# Designing an antibody against a bacterial DUF5678 domain-containing protein

The target, a DUF5678 domain-containing protein (residues written without a prefix): MYKTKFSNDEYFRKNFTELVNKYGGLWIAIAGGKKVMVGPKHMLSEMFKKARKKFPGDTPLISPIPKKEEIQCIL

The starting antibody Fv (heavy chain H:, light chain L:, each numbered sequentially): VH: QVQLVQSGAEVKKPGASVKVSCKASGYTSAARFINWVRQAPGQGLEWMGWIIRAVGATNYAQKVQGRVTMTADTSTSTAYMDLRSLRSDDTAVYYCARDRYYLKGDKLILLSVWGQGTTVTVSS VL: DIVMTQTPLSLSVTPGQPASISCKSSQSPVDKYGDLNFYWYLQKPGQPPQLLIYEASNRASGVPDRFSGSGSGTDFTLKISRVEAEDVGIYYCMQEYRTRWTFGQGTKVEIK

The predicted pose of the binder on its target:
Amino acid sequence: MYKTKFSNDEYFRKNFTELVNKYGGLWIAIAGGKKVMVGPKHMLSEMFKKARKKFPGDTPLISPIPKKEEIQCIL
Amino acid sequence: QVQLVQSGAEVKKPGASVKVSCKASGYTSAARFINWVRQAPGQGLEWMGWIIRAVGATNYAQKVQGRVTMTADTSTSTAYMDLRSLRSDDTAVYYCARDRYYLKGDKLILLSVWGQGTTVTVSS
Amino acid sequence: DIVMTQTPLSLSVTPGQPASISCKSSQSPVDKYGDLNFYWYLQKPGQPPQLLIYEASNRASGVPDRFSGSGSGTDFTLKISRVEAEDVGIYYCMQEYRTRWTFGQGTKVEIK
Repeated sequence: MYKTKFSNDEYFRKNFTELVNKYGGLWIAIAGGKKVMVGPKHMLSEMFKKARKKFPGDTPLISPIPKKEEIQCIL
Repeated sequence: QVQLVQSGAEVKKPGASVKVSCKASGYTSAARFINWVRQAPGQGLEWMGWIIRAVGATNYAQKVQGRVTMTADTSTSTAYMDLRSLRSDDTAVYYCARDRYYLKGDKLILLSVWGQGTTVTVSS
Repeated sequence: DIVMTQTPLSLSVTPGQPASISCKSSQSPVDKYGDLNFYWYLQKPGQPPQLLIYEASNRASGVPDRFSGSGSGTDFTLKISRVEAEDVGIYYCMQEYRTRWTFGQGTKVEIK
């Protein structure tokens, strides 16, 4: 029996609209296919460290979450 | 080691379009921003826009708004910048740039990685 | 719109002498979270730009300690304590605001 696992990119893609609506202007760390932490840019080192500690075998995805008004097109 | 390899030089006539590619090799950045910057001969750097590769969200500089489209193909780790309705003042070297993180002590540092540049010449 | 003004635009330096480059911004690069979004880049002849300084004063990996950045408010300075032949190129300040990049005009540094 296999657990369903999402890549970090898949998590971000599937949840992008919700993340923009809720956290626009912040940054996200995703690891193990899950949101680990959202925070301002100055917290990125702590966010990265937390993601690596929680999922040591994974390379975390770090991305800004743009504000809705900053997005001109989603392809 | 992370490298960004861009497509080769292009010569175009006014009114044409150009599509510049930027392929990442060796390492995928944790931050998914890809920025495009151009530099006209003898001039400074001019930011053109960004794309968030995973979702295709974009933001373009006002000067090129309406003439530029930035896209990405995640299966080939390649980003594209398509500039339409070319003018002679679009003659420039076009760069892609990605951030890259690494841990130094307890800090995540965004280290810019730039492609080698693509010369686009627009002339009659 | 943000305007970044560098002075001087050109600098001719005897090897081993110091150099100083000023960058003034029309808008503070400190955002509402307290992050300092100010950077210095060097573009050596025939090369793409490379990051020298982030957060106004932090040297990027591999950048020699003869490079230092300082400043506050809207006024920032890059100093090279002793210019070497490999430091020739065009220096750009850059401010990031809401993920958009704004560059200064550049300062060309040459050896005389």

All structures here are modeled, and every effect on binding is a prediction rather than a measurement.

## H:Arg32 to Val

In CDR-H1, H:Arg32 forms a salt bridge with target Asp9 and rests against Leu61. What happens when valine takes its place?

Predicted affinity falls, and the model cannot place the antibody reliably. Short, uncharged valine probably offers nothing in return for the lost bridge. The starting design remains the current lead.

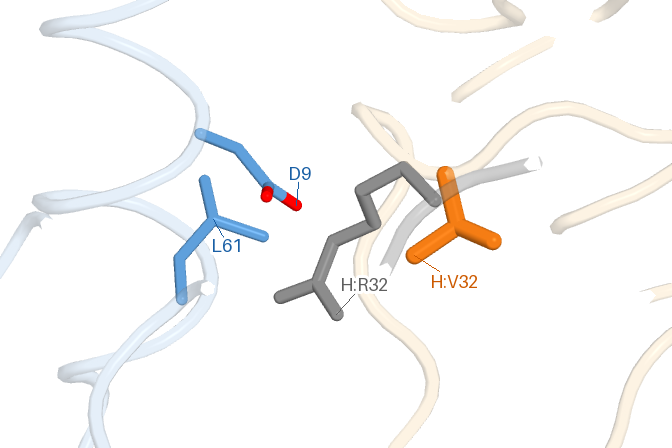
H:Arg32 (gray) to Val (orange), with target Asp9 and Leu61 in blue. These views use one predicted model apiece and draw its polar contacts as dashes; the discussion ignores those that don't recur across predictions.

## H:Arg32 to Ile

How does the larger isoleucine fare in place of the same arginine, beside target Asp9 and Leu61?

This candidate also ranks lower and is dropped, its binding geometry uncertain. Together, the two results suggest that a β-branched hydrocarbon suits this partly polar spot poorly.

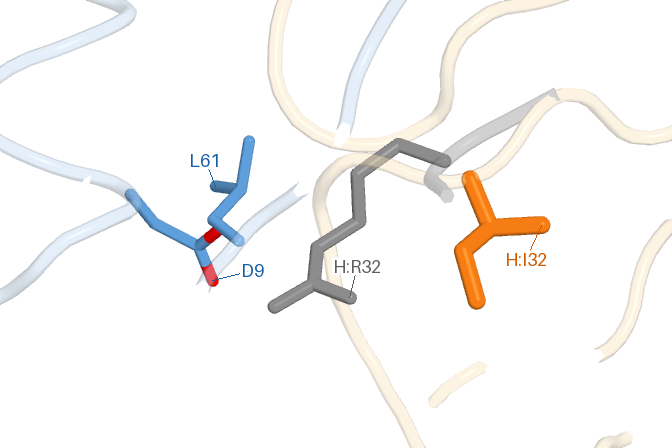
H:Arg32 to Ile, overlaid on the earlier pose near target Asp9 and Leu61.

## H:Arg32 to His, H:Ala54 to Val and H:Ile109 to Tyr

Histidine now replaces H:Arg32. Valine replaces H:Ala54 in CDR-H2, whose backbone hydrogen-bonds to target Arg13, and tyrosine replaces H:Ile109 in CDR-H3, which has no lasting target contact. What is the combined effect?

It is computed to be favorable, and all three substitutions enter the current lead. H:Val54 lies against target Asp9 and Phe12, while neither H:His32 nor H:Tyr109 engages the target consistently. The added packing may help, though no substitution can be credited alone. The arginine's salt bridge appears dispensable in this setting.

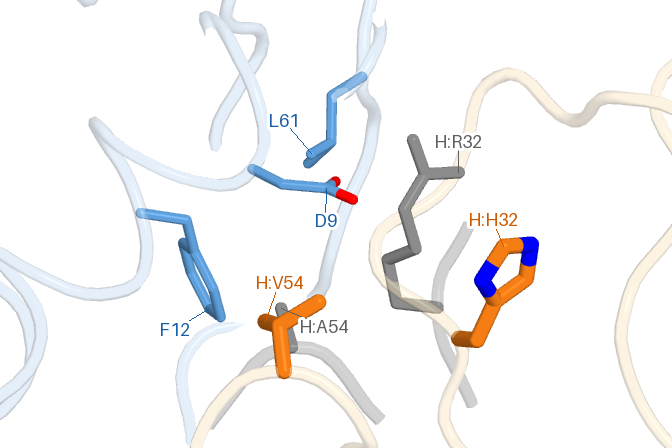
H:Arg32 to His and H:Ala54 to Val, with target Asp9, Phe12 and Leu61.

## H:Trp50 to Tyr, H:Ala57 to Ile and L:Thr99 to Val

In CDR-H2, H:Trp50 meets target Pro66 and H:Ala57 meets Phe16, while L:Thr99 in CDR-L3 grazes Glu70. What follows when they become tyrosine, isoleucine and valine, respectively?

The result is a large predicted loss with no dependable structure, so none is kept. A smaller ring may cover Pro66 less well, or isoleucine may crowd Phe16, but the effects cannot be separated.

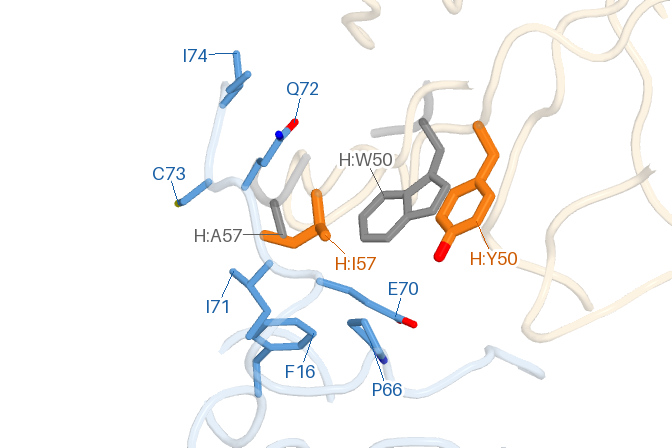
H:Trp50 to Tyr and H:Ala57 to Ile, with target residues including Phe16, Pro66 and Ile71.

## H:Val55 to Met

H:Val55 in CDR-H2 sits against target Arg13 and Phe16. What does a longer, more flexible methionine do here?

By the model, the antibody becomes less likely to bind, and valine stays. Methionine keeps both contacts and also reaches target Phe12. Fitting and ordering the longer chain may cost more than that contact returns.

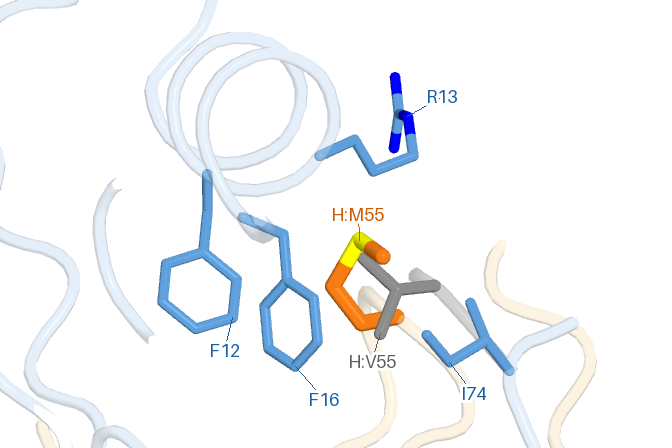
H:Val55 to Met, with target Phe12, Arg13, Phe16 and Ile74.

## H:Trp50 to Pro, H:Gly56 to Lys and H:Leu110 to Ile

H:Trp50 covers target Pro66, H:Gly56 in the same loop brushes Cys73, Ile74 and Leu75, and H:Leu110 in CDR-H3 leans on Trp27. How do proline, lysine and isoleucine compare in these places?

They rank far lower and are discarded. No trustworthy complex emerges, so the cause is open. Removing the broad indole ring and putting a long side chain where glycine had none are both plausible costs.

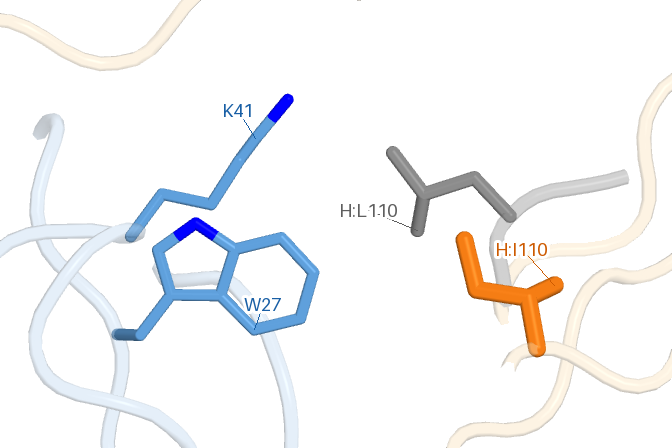
H:Leu110 to Ile, superimposed on the earlier pose with target Trp27 and Lys41.

## L:Asn37 to Asp

L:Asn37 in CDR-L1 hydrogen-bonds to target Lys41. What changes with aspartate, which is similar in shape but negatively charged?

Predicted affinity rises, making this the current lead. The hydrogen bond becomes a salt bridge, which probably helps by matching the lysine's charge without adding bulk. Elsewhere, H:Ser29 and the backbone of H:Ala30 gain hydrogen bonds to target Asp9, and H:His32 gains one to the backbone of Ile62.

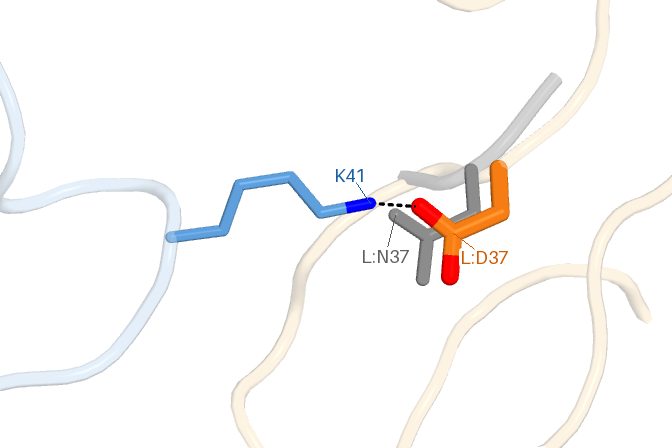
L:Asn37 to Asp, beside target Lys41.

## H:Tyr27 to Glu, H:His32 to Tyr and H:Leu110 to Gln

H:Tyr27 in CDR-H1 skims target Lys3, H:His32 bonds to the Ile62 backbone, and H:Leu110 now only grazes Lys41. Where does a candidate with glutamate, tyrosine and glutamine at these positions stand?

It ranks far below the current lead, lacks a settled binding geometry and is set aside. Tyrosine may be too large to reproduce the histidine's hydrogen bond, although either other substitution could be responsible.

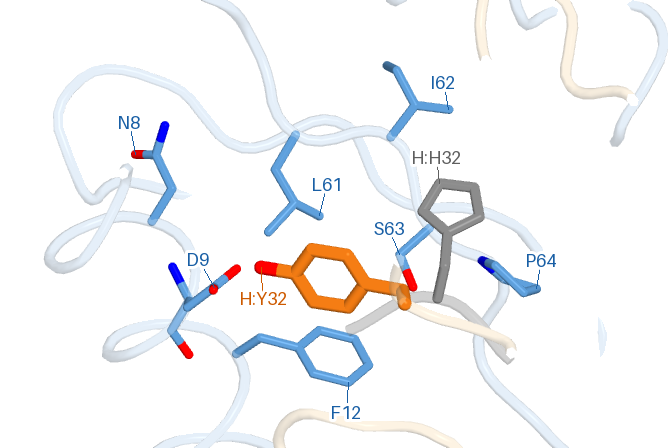
H:His32 to Tyr, overlaid on the earlier pose among target residues including Asp9, Leu61, Ile62 and Ser63.

## H:Gly105 to Asn

H:Gly105 in CDR-H3 makes no persistent contact with the target. Does changing it to asparagine matter?

The substitution is computed to be unfavorable, so glycine remains. Asparagine finds no partner either, while H:Leu108 loses contact with target Lys41 and the L:Tyr33 backbone loses its hydrogen bond to His42. Direct contacts do not explain this result; glycine may permit a loop shape that positions other residues.

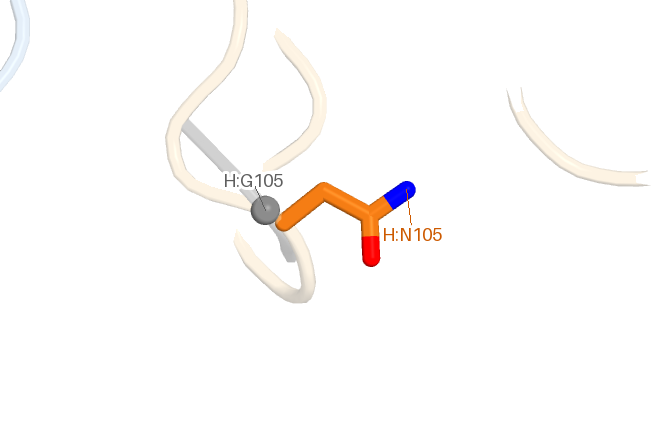
H:Gly105 to Asn, with no target residue near enough to draw.

## H:Val54 to Tyr, L:Asp35 to Met and L:Asp37 to Gly

H:Val54 currently touches target Asp9 and Arg13. In CDR-L1, L:Asp35 nestles against Lys41 and His42, hydrogen-bonding to both backbones and the histidine side chain, while L:Asp37 pairs with Lys41. What comes of substituting tyrosine, methionine and glycine, respectively?

Predicted affinity falls sharply, and the current lead is unchanged. The complex is too uncertain to read, but removing two carboxylates around Lys41 is a likely cost. The bulky tyrosine may contribute too.

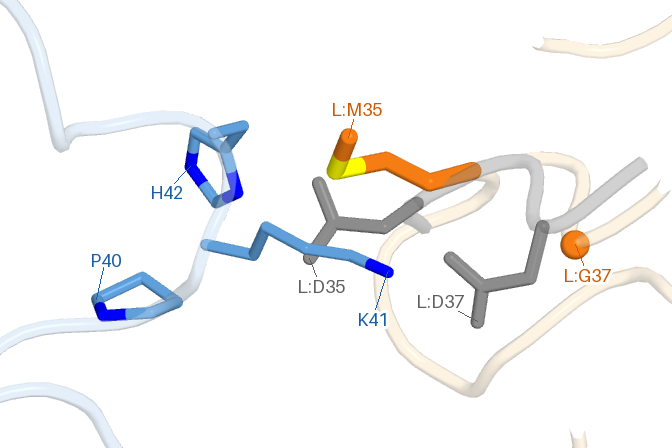
L:Asp35 to Met and L:Asp37 to Gly, with target Pro40, Lys41 and His42.

## H:Val55 to Ile

H:Val55 still rests on target Arg13 and Phe16. How does isoleucine, just one carbon larger, perform?

It brings a predicted loss and is not kept. Both contacts persist and H:Trp50 reaches target Glu70, but H:Asp106 loses a salt bridge to Lys49. As with methionine, extra volume seems to suit this position poorly.

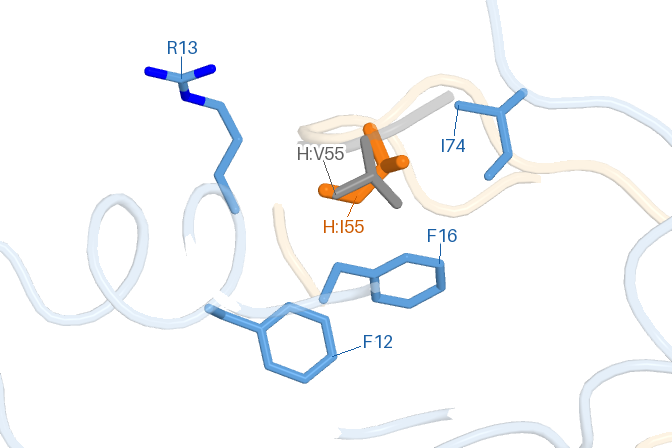
H:Val55 to Ile, with target Phe12, Arg13, Phe16 and Ile74.

## L:Tyr33 to Phe

L:Tyr33 in CDR-L1 lies against target Leu26 and Pro40, and its backbone hydrogen-bonds to His42. What is the effect of phenylalanine, the same ring without the hydroxyl?

The model finds this candidate far less likely to bind and cannot position it reliably, so tyrosine stays. The contacts do not explain so large a change, since phenylalanine could make them all. The hydroxyl presumably has some further role.

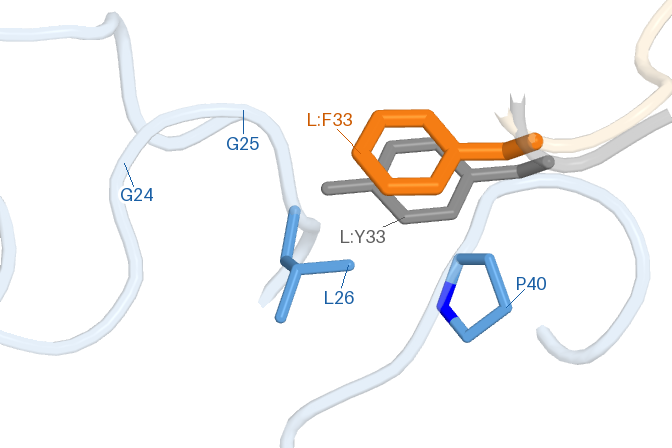
L:Tyr33 to Phe, placed on the earlier pose with target Gly24, Gly25, Leu26 and Pro40.

## H:Ala57 to Val

The methyl group of H:Ala57 meets target Phe16. What happens when it grows into valine?

The candidate ranks lower, and alanine is retained. Valine touches both Phe16 and Ile71, and H:Val55 reaches Phe12. However, H:Ser29 and H:Ala30 lose their bonds to target Asp9, and H:Ala31 leaves Phe12. The extra bulk may shift the target away from CDR-H1.

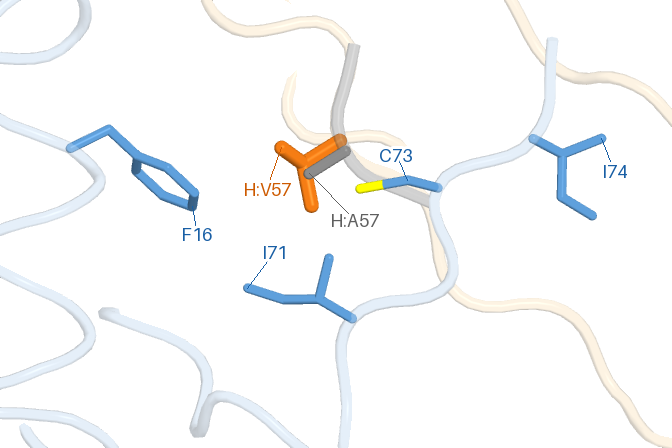
H:Ala57 to Val, with target Phe16, Ile71, Cys73 and Ile74.

## H:Tyr27 to Asn

H:Tyr27 has only a glancing contact with target Lys3. How does the smaller asparagine compare?

Predicted affinity is about the same, and the current lead keeps tyrosine. Asparagine has no regular partner. H:His32 gains contacts with target Asp9 and Leu61, and H:Ala31 trades Phe12 for a backbone bond with Ile62, while H:Ser29 and H:Ala30 release Asp9. These shifts may roughly cancel.

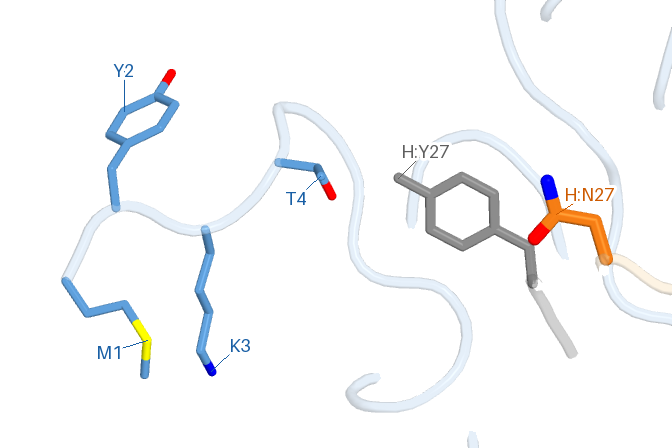
H:Tyr27 to Asn, with target Met1, Tyr2, Lys3 and Thr4.

## H:Phe33 to Pro

H:Phe33 in CDR-H1 presses against target Pro64. What follows from exchanging its aromatic ring for proline?

A large predicted gain follows, and this candidate becomes the current lead. Proline keeps the Pro64 contact while CDR-H3 rearranges. H:Tyr101 moves from target Phe48 to Trp27 and Lys41, and the H:Leu103 backbone bonds to Arg52, as H:Asp106 stops resting on Ser45 and H:Leu108 leaves Trp27. Proline may stiffen its own loop or free room for CDR-H3 to settle.

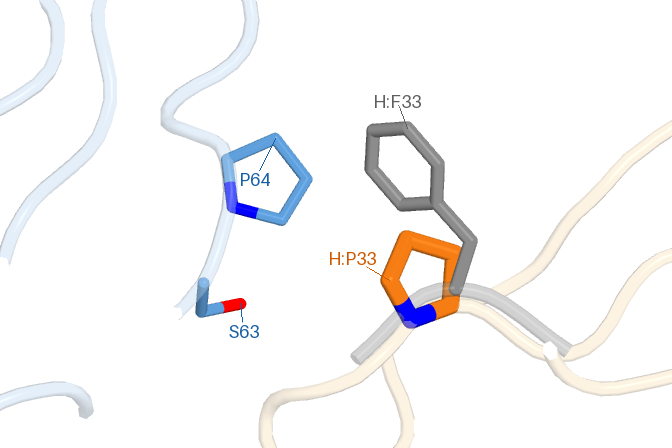
H:Phe33 to Pro, with target Ser63 and Pro64.

## H:His32 to Ser, H:Val55 to Trp and L:Arg100 to Ser

H:His32 bonds to the target's Ile62 backbone and touches Ser63, H:Val55 meets Arg13 and Phe16, and L:Arg100 in CDR-L3 brushes Gln72. What if the valine becomes tryptophan and the other two become serine?

The combination is computed to be strongly unfavorable and is dropped. Neither serine holds a target contact, while tryptophan retains valine's partners. H:Val54 leaves target Asp9, and hydrogen bonds from H:Asn59 to Glu70 and H:Gln65 to Gln72 disappear. Crowding by tryptophan would fit the methionine and isoleucine results, but the serines may share the blame.

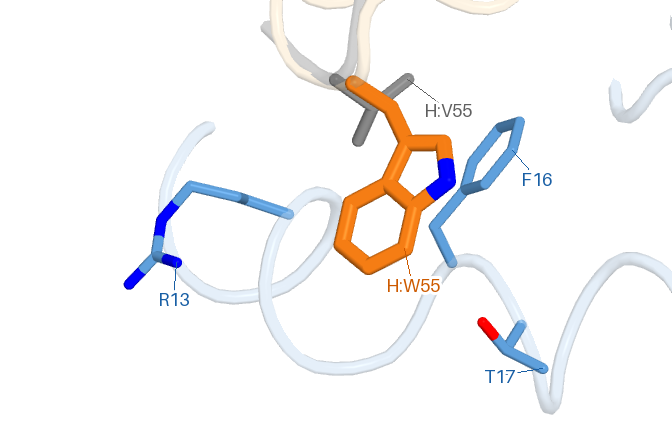
H:Val55 to Trp, with target Arg13, Phe16 and Thr17.

## H:Ala30 to Ser

H:Ala30 in CDR-H1 hydrogen-bonds to target Asp9 through its backbone. What does serine's added hydroxyl do?

The candidate ranks about level with the current lead, which keeps alanine. Serine makes the same backbone bond, so the hydroxyl probably adds little.

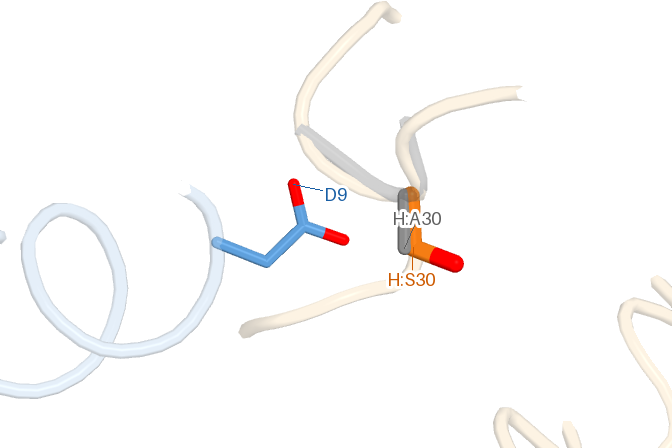
H:Ala30 to Ser, beside target Asp9.

## The resulting design

The best design overall is the candidate that introduces H:Phe33 to Pro. It also carries H:Arg32 to His, H:Ala54 to Val, H:Ile109 to Tyr and L:Asn37 to Asp, and the model ranks it far higher than the start, with a confidently predicted interface.

Its sequence: VH: QVQLVQSGAEVKKPGASVKVSCKASGYTSAAHPINWVRQAPGQGLEWMGWIIRVVGATNYAQKVQGRVTMTADTSTSTAYMDLRSLRSDDTAVYYCARDRYYLKGDKLYLLSVWGQGTTVTVSS VL: DIVMTQTPLSLSVTPGQPASISCKSSQSPVDKYGDLDFYWYLQKPGQPPQLLIYEASNRASGVPDRFSGSGSGTDFTLKISRVEAEDVGIYYCMQEYRTRWTFGQGTKVEIK

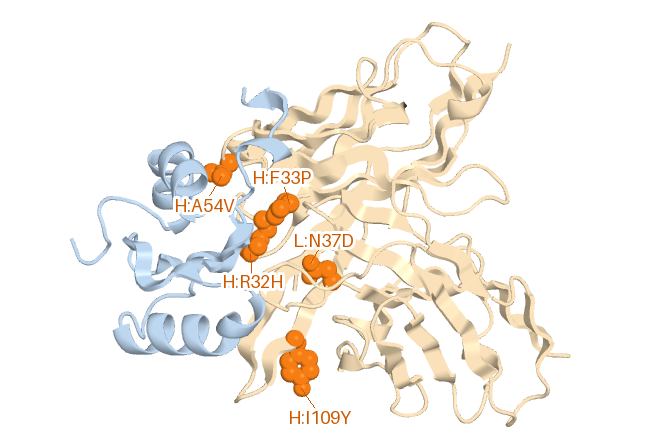
The whole final complex, with the target pale blue, the antibody pale orange and side chains that differ from the start as orange spheres.

## What this target wants from a binder

The predictions favor negative charge around target Lys41. L:Asp37 and L:Glu55 form salt bridges with it, L:Tyr39 adds a hydrogen bond, and L:Asp35 holds its backbone and that of His42. Nearby, over Leu26 and Pro40, L:Tyr33 is strongly preferred to phenylalanine.

Along the target helix bearing Phe12, Arg13 and Phe16, they favor compact hydrophobic residues: H:Val54, H:Val55 and H:Ala57. H:Trp50 covers Pro66, though it is never varied alone, and the H:Thr58 backbone pairs with the strand at Gln72 and Cys73.

In CDR-H1, the model favors H:Pro33 against target Pro64 and accommodates polar H:His32 beside Ile62. CDR-H3 supplies H:Tyr101, H:Leu103 and H:Leu108 to the hydrophobic surface of Trp27, Leu44 and Phe48, with H:Asp106 matching the charge of Lys49.

The predictions argue against enlarging H:Val55 or H:Ala57, putting valine or isoleucine at H:32, replacing H:Gly105 with asparagine and, less certainly, removing the CDR-L1 aspartates. They tend to favor side chains that preserve the fit of the whole interface over those that merely add a local contact.